Designing a minibinder against a putative pre-16S rRNA nuclease

The site poses a mixed chemical problem: exposed hydrocarbon side chains on the target's helices and a strand lie among charged and polar groups. A binder has to cover oily surface without leaving nearby polar atoms buried and unpaired. The target is a putative pre-16S rRNA nuclease from an Ignavibacteria bacterium, and the binder is a 73-residue miniprotein that meets it with two helices.

Target sequence: MPKYLGIDYGLKRVGIAVSDESLTISFPRDYLPNDSKLINTLAELVKDEGIGKIVIGMPVTMSGERSEQTEITSQFSAKLKRYLEQNEISAEIDFIDERLTSRMAGAEIIRTVPRRSKRREKGLIDEMSAQIILQNYLDREKNLRQK

Starting binder: MSARLRRRIRRFLRAQYRRYLRYFERNSSVSVETVENALSKVARAMRPLPDDGDEEFDALERRARRLLRRRRA

Predicted starting complex, target first:
Amino acid sequence: MPKYLGIDYGLKRVGIAVSDESLTISFPRDYLPNDSKLINTLAELVKDEGIGKIVIGMPVTMSGERSEQTEITSQFSAKLKRYLEQNEISAEIDFIDERLTSRMAGAEIIRTVPRRSKRREKGLIDEMSAQIILQNYLDREKNLRQK
Amino acid sequence: MSARLRRRIRRFLRAQYRRYLRYFERNSSVSVETVENALSKVARAMRPLPDDGDEEFDALERRARRLLRRRRA
Repeated sequence: MPKYLGIDYGLKRVGIAVSDESLTISFPRDYLPNDSKLINTLAELVKDEGIGKIVIGMPVTMSGERSEQTEITSQFSAKLKRYLEQNEISAEIDFIDERLTSRMAGAEIIRTVPRRSKRREKGLIDEMSAQIILQNYLDREKNLRQK
Repeated sequence: MSARLRRRIRRFLRAQYRRYLRYFERNSSVSVETVENALSKVARAMRPLPDDGDEEFDALERRARRLLRRRRA
């Protein structure tokens, strides 16, 4: 089965996770820099890993209002979608609203953990952020199928 | 960071570690490197969260070392 790719989009670095072929578990990957080659690097990963769906975390405020980060993430996803279409890469893009997953412990924890220092805190929770996004999505899909 | 939040984060990370161990035990075809990398990332996330005597996580790490040794042979 096609795997899923999870993305935690950030201005400096982009968190990455890839599922197993059974769509049950999410494996974290190393960060990608957010530079001019990001979209191309992601497209190559999609092809090389056999990705059928890209799940992007959508940051919103707790009240549901769109933030500047929400707009930046939306613009990124639109660019990625256009690139995939132009290069005939067949992968669906979907989103997970981080408020709606906050009852799933991981997303809330990511959003609320304060950063003590850029280097040390980036290595702590940031390594797991994309994994948590993707795992919440996989779990939600599994639960919906069992209803 | 409050003590309550730290405990919630540790609980979540322990749950993820257990999930990887169960997956590793049930899926003989998954590579040692793939699971070891995932377990390592969780452990790194756990280290800066001070918690005196996390016996549950210590036990999980011992179990992981045994499973990894078996699969490396």

All structures here are computed, and every effect on binding is judged from those models rather than measured. Each design is made from, and compared with, the best so far, called the reference. Swaps always refer to binder residues.

1. F12Y/R19E seems unfavorable to predicted binding. On helix 1, F12 lies against target A105, G106, I109 and I132, whereas tyrosine keeps only I132. Binder R19 forms a salt bridge with target D139, which glutamate loses. A hydroxyl in a nonpolar patch and an acid near an acid could each contribute. The starting binder remains the reference.

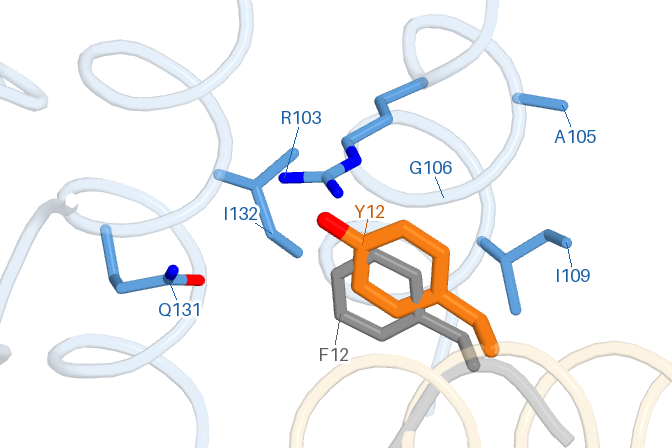
F12Y near target A105, G106, I109 and I132, with the old side chain gray, the new one orange and target residues blue. The close-ups each come from a single predicted structure, whose polar contacts are dashed; the text follows the consensus of the predictions, so the two can differ.

2. Summary for N37F: a predicted improvement. The asparagine on helix 2 has no lasting contact, while phenylalanine reaches across target P28, R29 and D30. Binder K41 loses its salt bridge to target D30, but the surface covered by the ring apparently outweighs that. This becomes the reference.

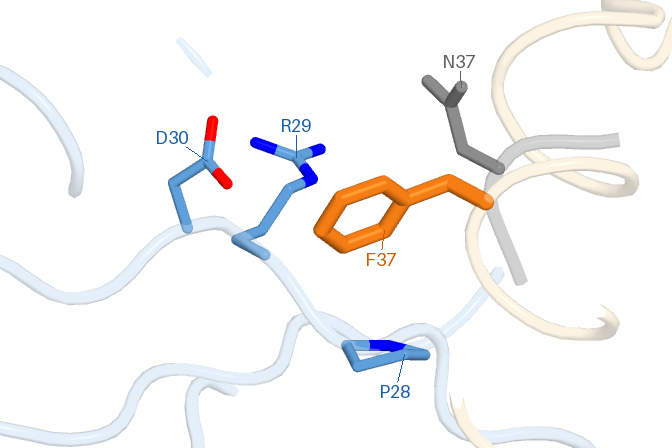
N37F beside target P28, R29 and D30.

3. Predicted binding strength for L5E/Y20F/F37N/K41R seems lower than for the reference. On helix 1, E5 loses a marginal contact, and F20 lacks the tyrosine's hydrogen bonds to target Q131 and the S26 backbone. On helix 2, R41 pairs with target D30 instead of E127, and N37 trades the ring's broad contact for a hydrogen bond to the target P28 backbone. Undoing the previous gain is a plausible cause, though it is not isolated.

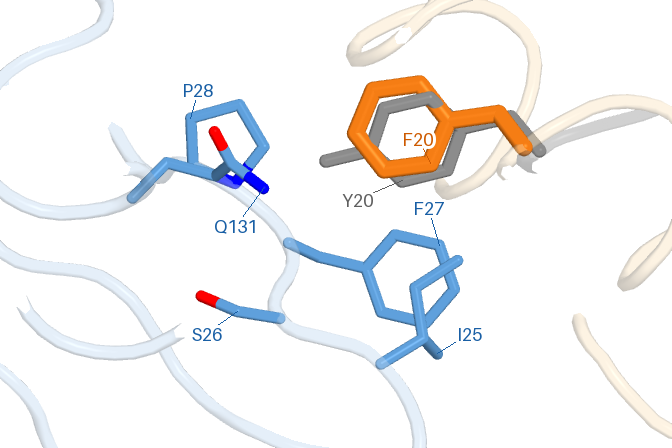
Y20F among target I25, S26, F27 and Q131.

4. A38S: a much worse binder in the model. The alanine on helix 2 sits against target P28; serine only grazes F27 and P28, and the binder shifts position. A hydroxyl may be awkward here given the present neighbors, but the contacts hardly explain so large a loss.

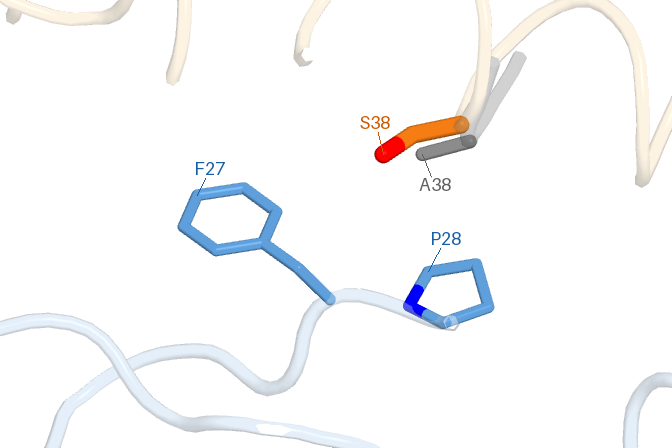
A38S next to target F27 and P28.

5. There is reason to expect that F12E/R44K makes binding much weaker. Glutamate brings a charge to the ring's nonpolar site, only brushing target A105 and I109. On helix 2, lysine loses the arginine's salt bridge to target E127 and most of its contact with L124. New contacts elsewhere, including binder R6 pairing with target E121, do not compensate.

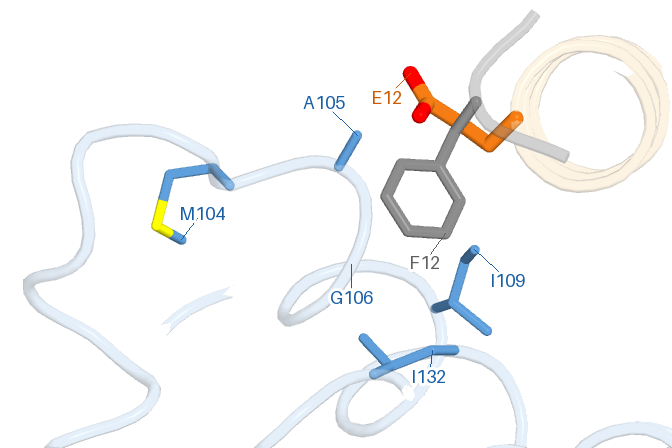
F12E near target A105, G106, I109 and I132.

6. It seems that L5T/F12M/L13M/Y20K, all on helix 1, is strongly unfavorable to predicted binding. T5 makes no stable contact, and M12 merely skims target A105 and I132. K20 keeps the hydrogen bond to target Q131 but loses S26 and F27. Although M13 reaches target M128, the binder shifts, perhaps because both aromatic anchors go at once.

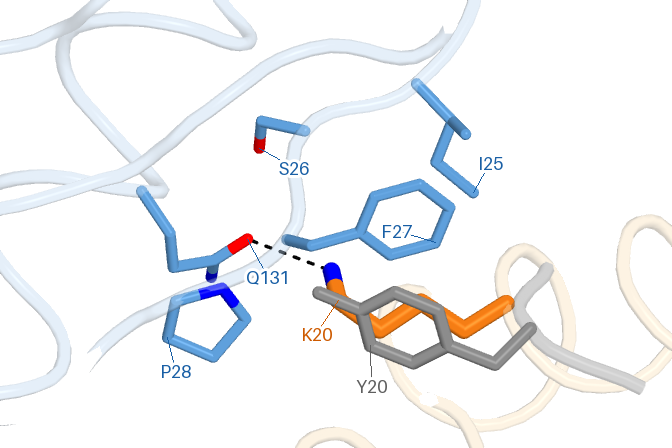
Y20K beside target I25, S26, F27 and Q131.

7. Summary for K41I/P48A: a computed improvement. On helix 2, isoleucine gives up the lysine's salt bridge to target E127 but nestles among P28, L124, E127 and M128. A48 meets target V113, where proline only grazed E121. Burying hydrocarbon seems worth more here than an ion pair, though removing a helical proline may also help. Both swaps enter the reference.

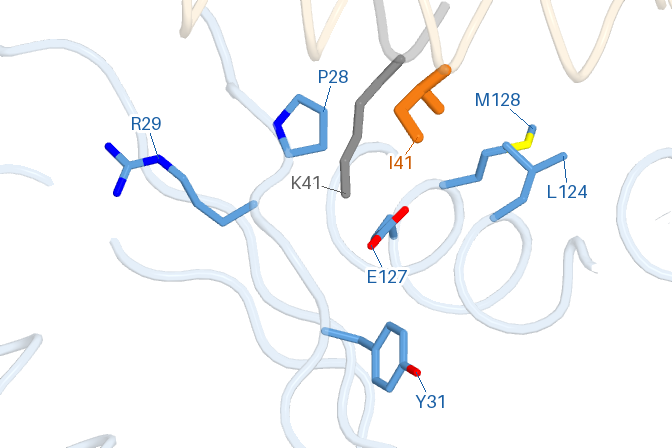
K41I among target P28, L124, E127 and M128.

8. Predicted binding strength for E33A seems level with the reference. Neither side chain at this helix 2 position holds a contact with the target, so the charge appears dispensable. The swap is not kept.

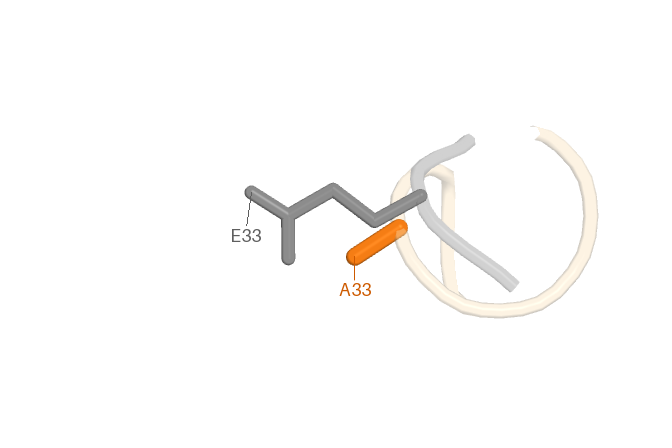
E33A, with no target residue close enough to be drawn.

9. M1R/R19L/Y20L/F37K: a far worse binder by prediction. The model cannot place it reliably, so its contacts are unknown. The swaps replace the terminal methionine touching target T112, the arginine paired with D139, and the rings covering I25/F27 and P28/R29/D30. Losing these together probably leaves too little to fix the orientation.

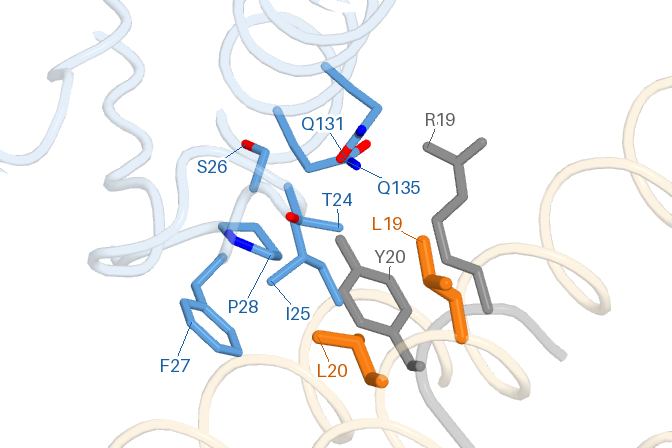
Y20L and R19L with target I25, F27, Q131 and Q135.

10. There is reason to expect that Q16I/D51P makes binding weaker. On helix 1, glutamine only brushes target Q131, and isoleucine does little more with M128 and Q131. Loop position 51 stays off the target. Binder R19 loses target I25 and its hydrogen bond to Q135, bonding to the T24 backbone instead. That rearrangement or a stiffer loop might matter, but the cause is unclear.

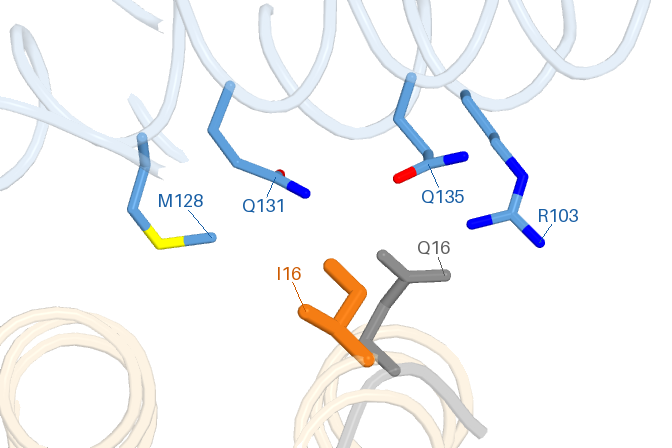
Q16I near target M128 and Q131.

11. It seems that Y20F alone is inconsequential for predicted binding. The hydrogen bonds to target S26 and Q131 go, but the ring lies against I25, F27, P28 and Q131, and binder Q16 now bonds to Q131. The ring thus appears to matter more than its hydroxyl, which points to the other swaps in design 3. The reference keeps Y20.

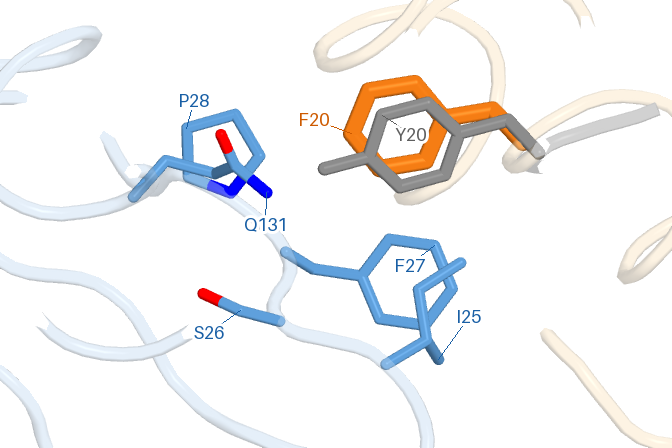
Y20F against target I25, F27, P28 and Q131.

12. Summary for F12L/Q16I/A38S/A45V: a predicted improvement. On helix 2, alanine at 45 touches only target M128, while valine fits among V113, L124, I125 and M128. On helix 1, L12 exchanges target I109 and I132 for G106 and I110, and I16 settles against M128 and I132. S38 stays on target P28. A38S and Q16I both appeared in poorer designs, so their effects probably depend on their neighbors. The branched side chains may fit as a set, with none earning sole credit. All four are carried forward.

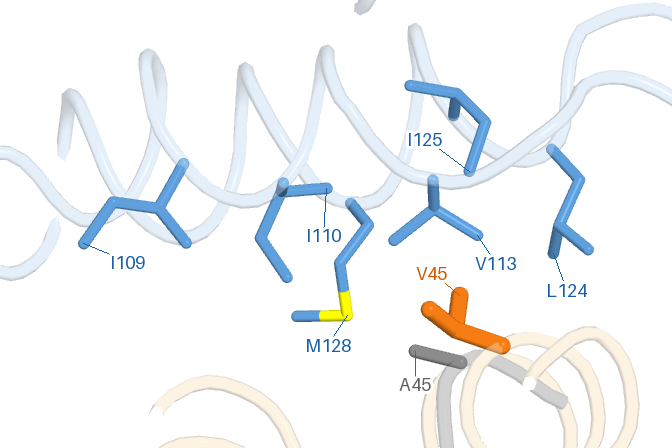
A45V among target V113, L124, I125 and M128.

13. Predicted binding strength for R8L seems about equal to the reference. Leucine on helix 1 makes firmer contact with target I109 than arginine does. Binder L5 and I9 already cover that residue, which may leave little to gain. R8 stays.

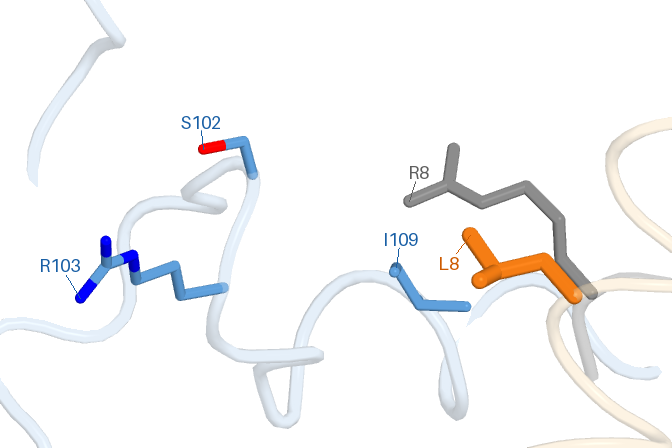
R8L beside target I109.

14. M1Q/A48E: no appreciable change in computed binding. Glutamine loses the terminal contact with target T112. E48 lies near target R115 and R116, but touches them lightly and forms no salt bridge. Nearby opposite charge apparently offers little by itself, and neither swap is kept.

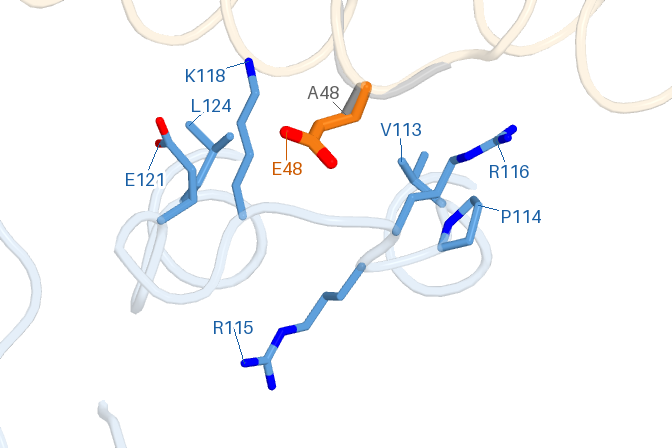
A48E near target V113, P114, R115 and R116.

15. There is reason to expect that F24Y/F37L makes binding much weaker. On helix 1, F24 rests against target F27, a contact that tyrosine loses. L37 only grazes target P28 and no longer reaches R29 or D30. This fits a preference for a broad ring at 37, although either swap could drive the loss.

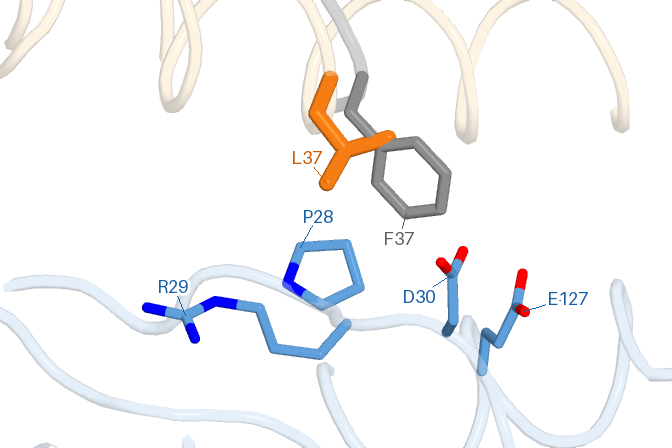
F37L beside target P28, R29 and D30.

16. It seems that Y23L is strongly unfavorable to predicted binding. The helix 1 tyrosine hydrogen-bonds to target D20 and lies against I25 and F27. With leucine the binder docks differently, putting this position by target V113, E121 and L124. Y23 probably helps set the orientation, though this swap cannot separate the roles of ring and hydroxyl.

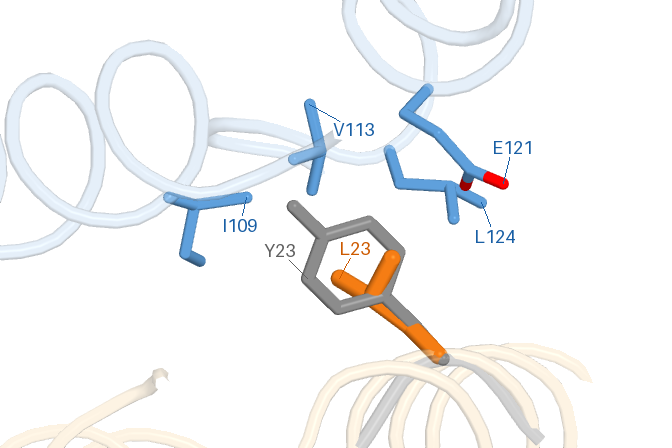
Y23L, with the old binder overlaid on the new pose, near target V113, E121 and L124.

The best overall is design 12, which carries F12L/Q16I/N37F/A38S/K41I/A45V/P48A. Its interface is modelled with confidence, and it is predicted to bind far better than the starting binder.

Final binder: MSARLRRRIRRLLRAIYRRYLRYFERNSSVSVETVEFSLSIVARVMRALPDDGDEEFDALERRARRLLRRRRA

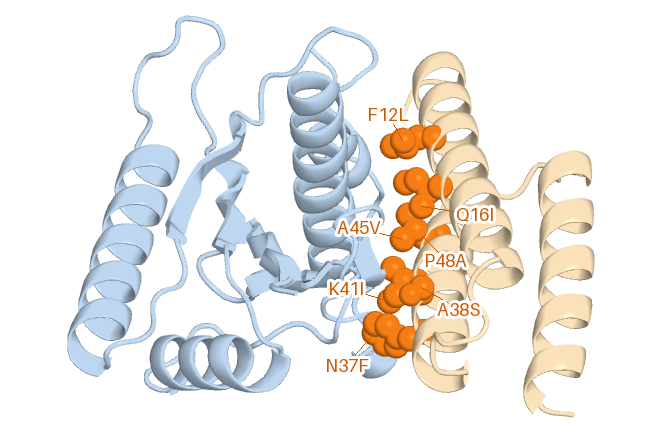
The final complex, with the target pale blue, the binder pale orange and side chains that differ from the start as orange spheres.

The predictions favor a binder that covers two neighboring surfaces. The target's stretch from I25 to D30 suits aromatic rings: tyrosine at binder 23, also bonding to target D20, phenylalanine at 37 and probably 24, and either ring at 20. The nonpolar face around target I110, V113, L124, I125, M128 and I132 suits branched hydrocarbon side chains at binder 12, 16, 41 and 45, with evidence only for combinations. At the edges, binder R19 and R44 pair with target D139 and E121, although neither is tested alone.

The models argue against replacing these rings with smaller or charged residues, and against polar groups at binder 12. Serine at 38 is very costly in one setting and tolerated in another, so it needs checking with its neighbors. The swaps tried at binder 8 and 33, and at 1 and 48 together, make little predicted difference.